User: The target is the DUF551 domain-containing protein from Ruminococcus gnavus.

Target sequence: MNVLEKILEEIKDHTIEFESFGMCDDYVSVGWIKEIIRSHMDDVADNNDGWIPVEEKLPEGKGWYQCTCSNKEIWNDDIVRDLYYYPEIKEFVDNIRYEANGLKDIEKYYWTKYVTAWQPLPEPYKEK

Starting minibinder: SEQERRIRELQARLERLQAQGGDPQEVQFLQDNLRNILDNVQKVQREPDPEEARERRERLEEPIDFQRDEVEDLEEVHRRRQAAARGQ

All structures and binding effects here are computed predictions, not measurements.

Where does the E26D mutant stand relative to the starting design?

Model: About level in predicted binding, so the starting design stays. Binder Glu26, on helix 2, forms a salt bridge with target Arg97. Aspartate carries the same charge on a shorter side chain and still makes that bridge.

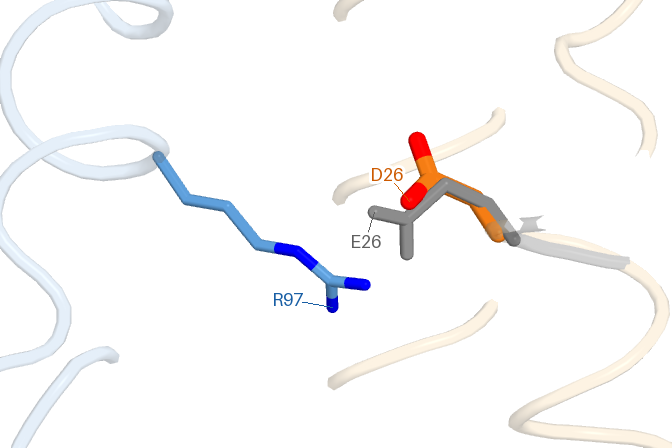
E26D beside target Arg97, with the old side chain gray, the new one orange and target residues blue. Only one of the repeated predictions is pictured each time, with dashes for its possible hydrogen bonds; the description keeps to bonds found in a majority of the models.

User: Give me a call on N40K: keep, cut, or indifferent?

Model: Cut; predicted binding worsens sharply. Binder Asn40, on helix 2, hydrogen-bonds to both the backbone and side chain of Glu73 in a target loop. Lysine might seem a natural partner for glutamate, but the mutant cannot be placed reliably on the target. The site probably suits a short, neutral amide better.

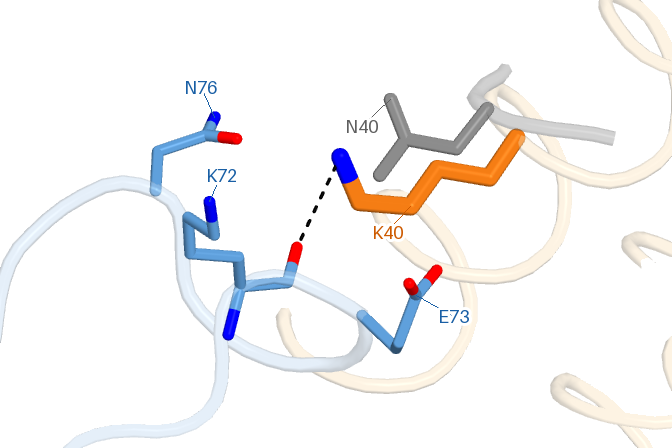
N40K with target Lys72, Glu73 and Asn76.

User: Would you keep or drop a mutant with N40Q, R59K, L60Y and P63F?

Model: Drop it; modeled binding suffers badly. Binder Asn40, Arg59 and Leu60 hold target Glu73 through hydrogen bonds, a salt bridge and packing, respectively, while binder Pro63 rests against target Ile74. No dependable binding arrangement emerges for the mutant. The added rings may crowd this loop, but no single change can be blamed.

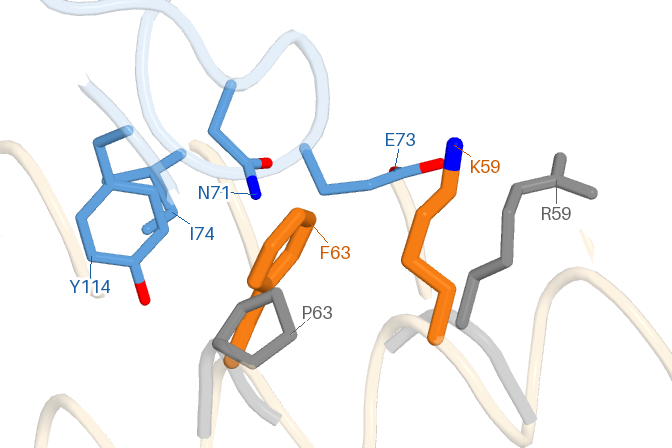
P63F and R59K, laid onto the earlier design's pose, with target Asn71, Glu73, Ile74 and Tyr114.

User: Characterize the binding outcome of N33Q with P63S.

Model: Greatly impaired binding is predicted. Binder Asn33 hydrogen-bonds to target Trp75 and, like binder Pro63, lies against target Ile74. The mutant's placement is uncertain. A longer amide could misalign the hydrogen bond, or serine could be too polar beside the isoleucine.

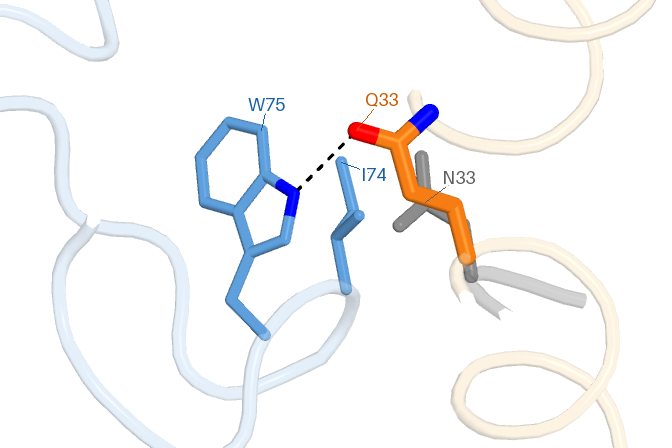
N33Q with target Ile74 and Trp75.

User: Where does L60F stand against the best design so far?

Model: Behind it in predicted binding. Binder Leu60, on helix 3, sits against target Glu73, and phenylalanine does too. Binder Asn40 even gains a hydrogen bond to the backbone of target Lys72, so the contacts don't explain the decline.

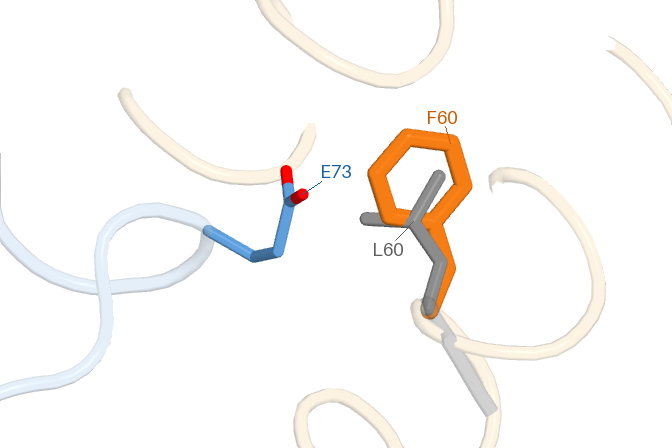
L60F beside target Glu73.

User: Keep, cut, or indifferent on R80H?

Model: Cut; computed binding worsens. Binder Arg80, late in helix 3, hydrogen-bonds to the target's Ala100 backbone and to Asn101, despite the like charge of target Lys104 nearby. Histidine only grazes target Ala100 and is probably too short to make those bonds.

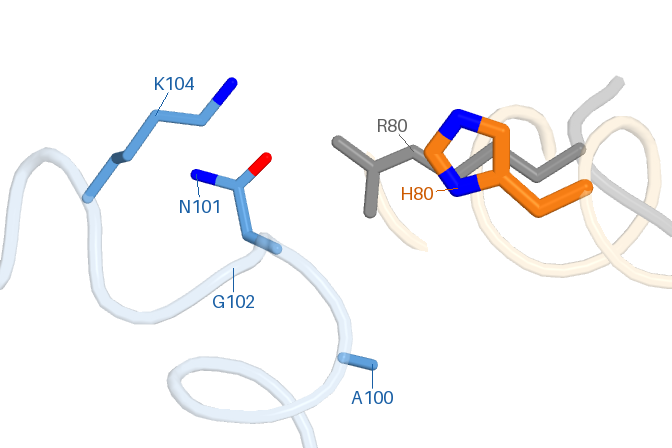
R80H with target Ala100, Asn101, Gly102 and Lys104.

User: Would you keep or drop the combination of N33H, R59F, F66K and L74F?

Model: Drop it; binding is expected to suffer greatly. The changes remove binder Asn33, which bonds to target Trp75, binder Arg59, which pairs with target Glu73, and binder Phe66, which lies against target Trp111 and Tyr114. Binder Leu74 only brushes target Arg97. No trustworthy complex emerges, plausibly because polar and aromatic contacts are disturbed together.

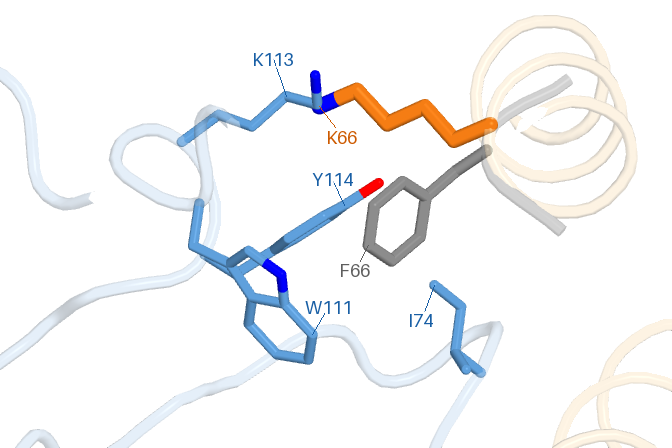
F66K, laid onto the earlier design's pose, with target Ile74, Trp111, Lys113 and Tyr114.

User: What is the binding outcome of P63A with E70L?

Model: Improved binding is predicted, making this the best design so far. Binder Ala63 keeps proline's contact with target Ile74, and alanine generally suits a helix better. Binder Glu70 forms a salt bridge with target Arg97 but sits near the negative target Asp94; leucine gives up the bridge, avoids the repulsion and leans on the arginine. Either change could account for the gain, which comes although binder Glu62 loses its packing against target Lys113 and its hydrogen bond to target Tyr114.

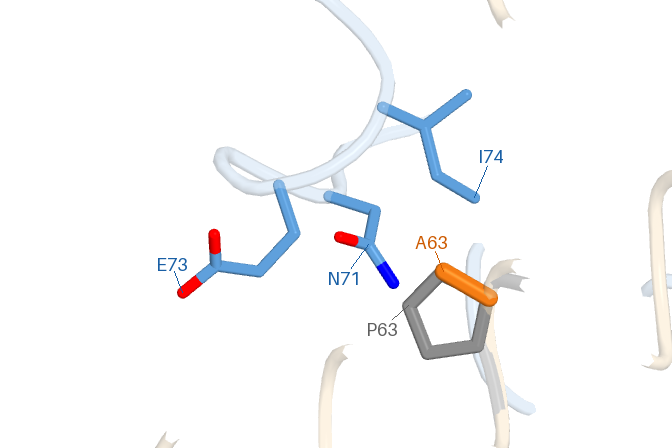
P63A with target Asn71, Glu73 and Ile74.

User: Where does adding N40R and L60Y leave us relative to that design?

Model: Far behind in predicted binding. Binder Arg40 trades asparagine's hydrogen bonds with target Glu73 for bonds to target Asn76 and the backbone of target Lys72 and Trp75. Both Arg40 and binder Tyr60 lie against Glu73, but binder Arg56 loses its packing and salt bridge there. The larger residues may displace a pairing worth more than the new bonds.

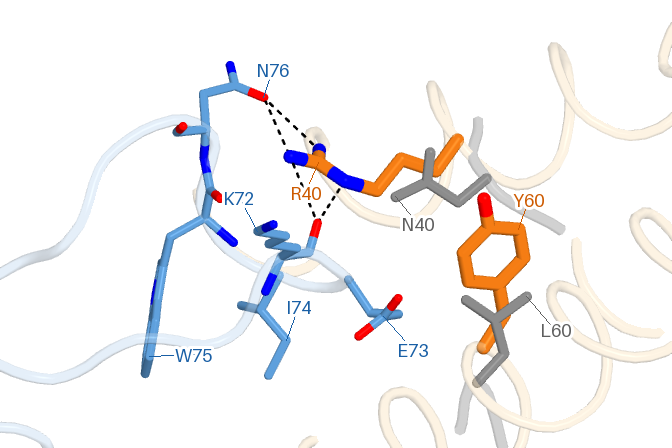
N40R and L60Y with the target loop from Lys72 to Asn76.

User: Give me a call on L60K, F66H, Q67F and R80L together.

Model: Cut; modeled binding is much worse, with no reliable placement on the target. Before the changes, binder Leu60 meets target Glu73, binder Phe66 meets target Trp111 and Tyr114, and binder Arg80 bonds to the target backbone at Ala100 and Asn101. Binder Gln67 hardly reaches target Ile74. So much of helix 3 changes that the cause stays unresolved.

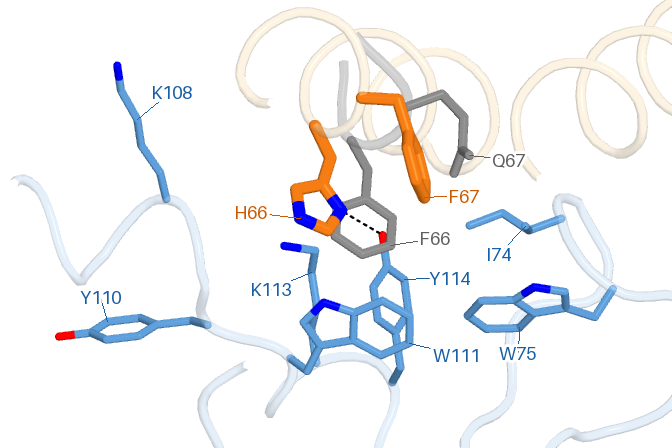
F66H and Q67F with target residues including Ile74, Trp75, Trp111 and Tyr114.

User: Would you keep the L70Q mutant or drop it?

Model: Keep it; predicted binding improves, and Gln70 joins Ala63 in the best design so far. Binder Leu70 rests against target Arg97, whereas glutamine only skims target Arg97 and Trp111, so the contacts don't account for the gain. A polar, uncharged side chain may suit these charged surroundings better than either leucine or glutamate.

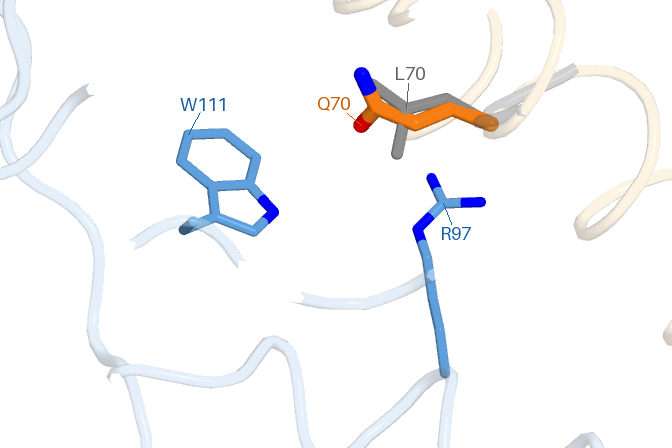
L70Q with target Arg97 and Trp111.

User: Characterize the outcome of E26D on this background.

Model: Essentially unchanged binding is predicted, so the binder retains Glu26. Here the glutamate makes only marginal contact with target Arg97. Aspartate forms a salt bridge with it, yet that brings no clear benefit.

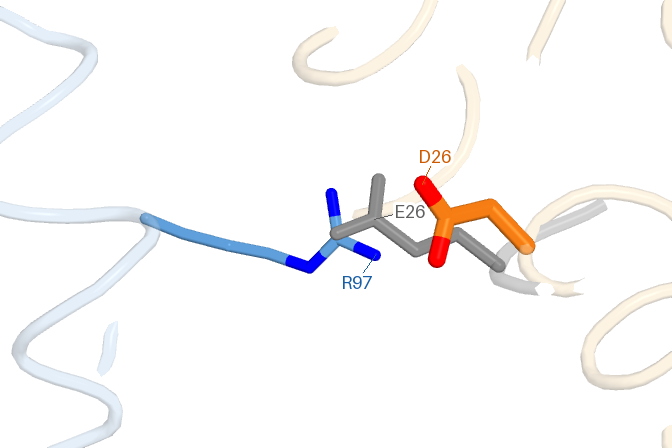
E26D beside target Arg97.

User: Where does D73A stand relative to the best design so far?

Model: Ahead in computed binding, and it carries forward. Binder Asp73 touches and hydrogen-bonds to target Tyr109. Alanine keeps the packing without that bond, and its backbone bonds to target Asn101. Elsewhere, binder Glu26 and Phe29 settle against target Arg97 and Trp75, respectively, and binder Glu62 gains a salt bridge with target Lys113, while binder Arg80 loses hydrogen bonds to target Ala100 and Asn101. The smaller, neutral residue may let the helices seat differently.

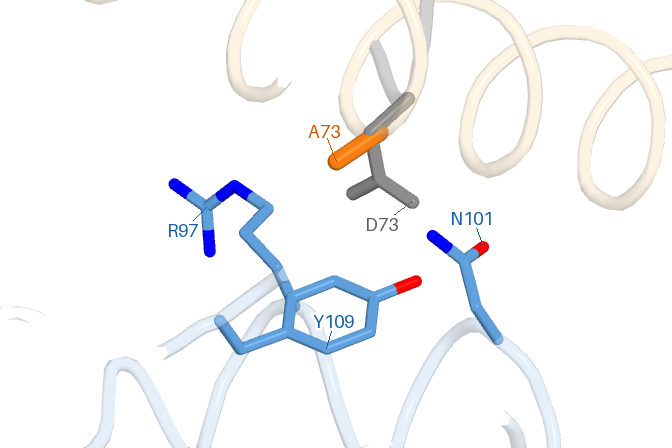
D73A with target Arg97, Asn101 and Tyr109.

User: Keep, cut, or indifferent on N33Y, F66D, L74Y and E76Y together?

Model: Cut; predicted binding falls steeply, and the mutant finds no convincing position. Tyrosines replace binder Asn33, which fits against target Ile74 and Trp75, and binder Leu74 and Glu76, near target Arg97 and Asn101. Binder Phe66 becomes a charged residue where it faces target Trp111 and Tyr114. Crowding and lost aromatic packing are both plausible causes.

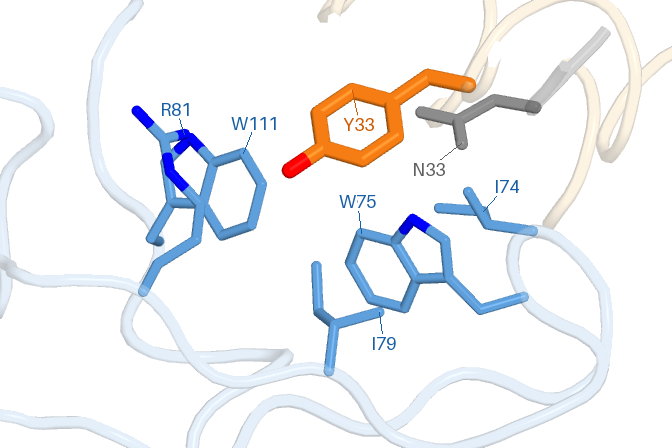
N33Y with target Ile74, Trp75, Ile79, Arg81 and Trp111.

User: Would you keep R80K or drop it?

Model: Either way; modeled binding hardly shifts, and the binder keeps Arg80. Both side chains lie against target Asn101 and hydrogen-bond to its backbone. Given the earlier histidine result, a long, flexible hydrogen-bond donor seems to be what suits this position.

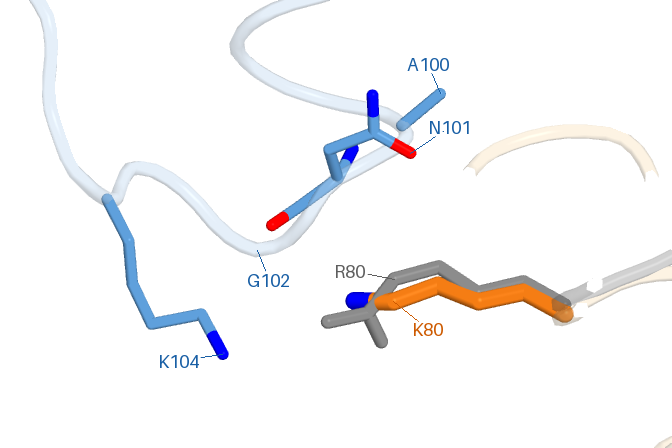
R80K with target Ala100, Asn101, Gly102 and Lys104.

User: Characterize the outcome of N36Y, P50E, D69N and A73G together.

Model: Improved binding is predicted, and all four enter the best design so far. Binder Asn36 bonds to the backbone of target Ile74, whereas tyrosine spreads along the target loop from Glu73 to Asn76 and hydrogen-bonds to Asn76. Binder position 50 has no lasting target contact before or after, and position 69 stays at the fringe of target Lys108. Binder Gly73 gives up alanine's contacts and just brushes target Arg97.

Nearby, binder Gln70 gains packing and a backbone hydrogen bond with target Arg97, binder Glu76 moves from target Asn101 to Ala100, and binder Val77 loses its backbone bond to Asn101. This mutant alone cannot show which change helps.

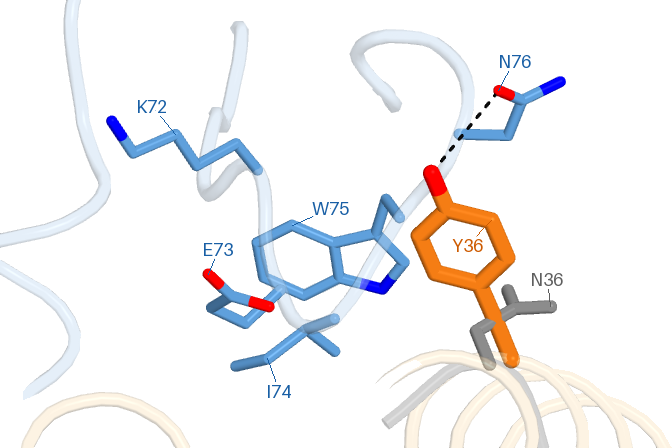
N36Y with the target loop from Lys72 to Asn76.

User: Where does the reversal Y36N stand against that design?

Model: About level in predicted binding, so Tyr36 stays in the binder. Asparagine gives up the broad loop contact and recovers its hydrogen bond to the backbone of target Ile74. The previous gain therefore probably owes more to some combination of P50E, D69N and A73G than to the conspicuous tyrosine.

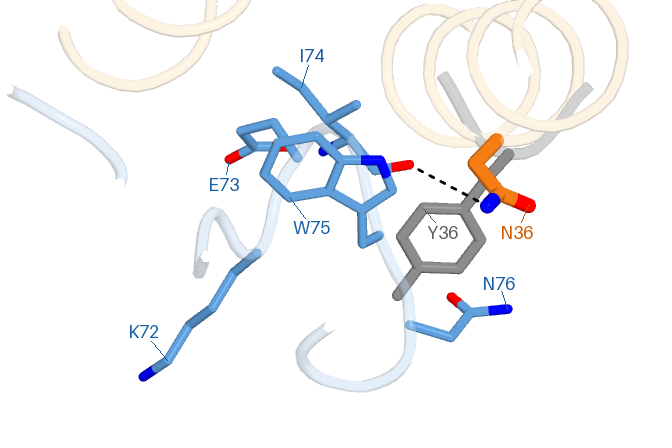
Y36N with the target loop from Lys72 to Asn76.

User: Give me a call on E26D in the current design.

Model: Cut; predicted binding worsens. Binder Glu26 now forms salt bridges with both target Arg81 and Arg97, while aspartate reaches only Arg97. Binder Gln70 also loses its hold on Arg97, and binder Val77 its packing against target Ile96. Glutamate's extra length appears to matter once Arg81 is within reach, which would explain why the same change is neutral on earlier backgrounds.

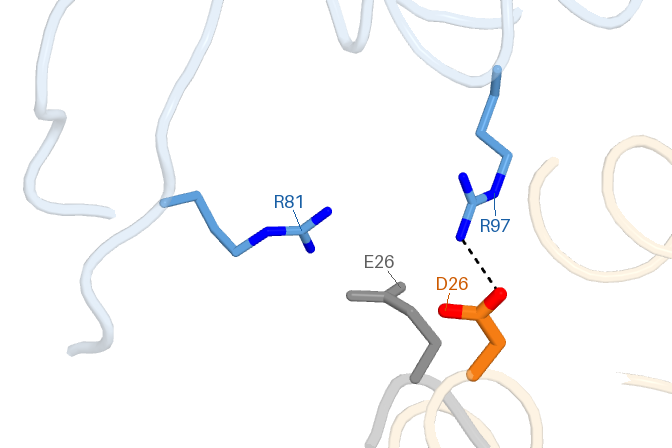
E26D with target Arg81 and Arg97.

User: Would you keep or drop E26Q with Y36W?

Model: Drop it; computed binding suffers greatly. Binder Gln26 replaces the salt bridges to target Arg81 and Arg97 with a hydrogen bond to Arg97. Binder Trp36 still covers target Ile74 to Asn76, but bonds to the backbone of target Lys72 instead of to Asn76. Binder Phe29 loses contact with target Trp75, and binder Gln70 with Arg97, although binder Asn40, Phe66 and Arg80 gain contacts. The lost charge is a plausible cause, but neither change is isolated.

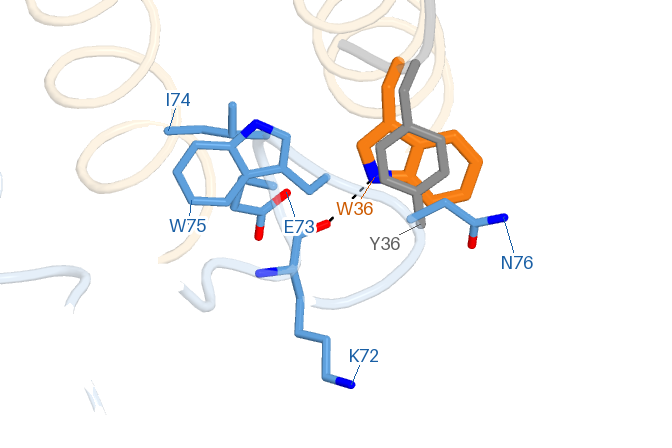
Y36W with the target loop from Lys72 to Asn76.

User: Which design is best overall, and what does this target want from a binder?

Model: The best carries N36Y, P50E, P63A, D69N, E70Q and D73G relative to the start. Its predicted binding is far better, and its interface is modeled with confidence.

Final sequence: SEQERRIRELQARLERLQAQGGDPQEVQFLQDNLRYILDNVQKVQREPDEEEARERRERLEEAIDFQRNQVEGLEEVHRRRQAAARGQ

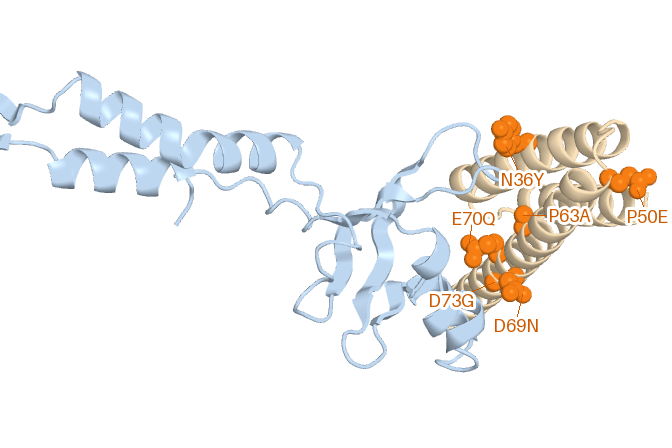
The whole final complex, with the target pale blue, the binder pale orange and side chains that differ from the start as orange spheres.

The predictions favor a close fit around the target's Glu73, Ile74 and Trp75. On the binder, that means short amides at Asn33 and Asn40, positive Arg56 and Arg59 to pair with the glutamate, and modest nonpolar side chains at Ile37, Leu60 and Ala63. Position 36 accepts asparagine or tyrosine. Aromatic rings cover the neighboring surface, with binder Phe29 against target Trp75, Ile79, Arg81 and Trp111, and binder Phe66 against target Trp111 and Tyr114.

Around target Arg97, the predictions favor glutamate at binder position 26, long enough to reach target Arg81 too, neutral glutamine at 70 and a small, uncharged residue at 73. Binder Val77 supplies nonpolar packing on that target helix, and arginine or lysine at binder position 80 reaches its backbone.

They argue against long, positive side chains at binder position 40, aromatic rings at 60, histidine at 80 and a shorter acid at 26 in the final design. Replacing binder Asn33 or Phe66, or neutralizing Glu26, also looks risky, though that evidence comes only from mutants with several changes.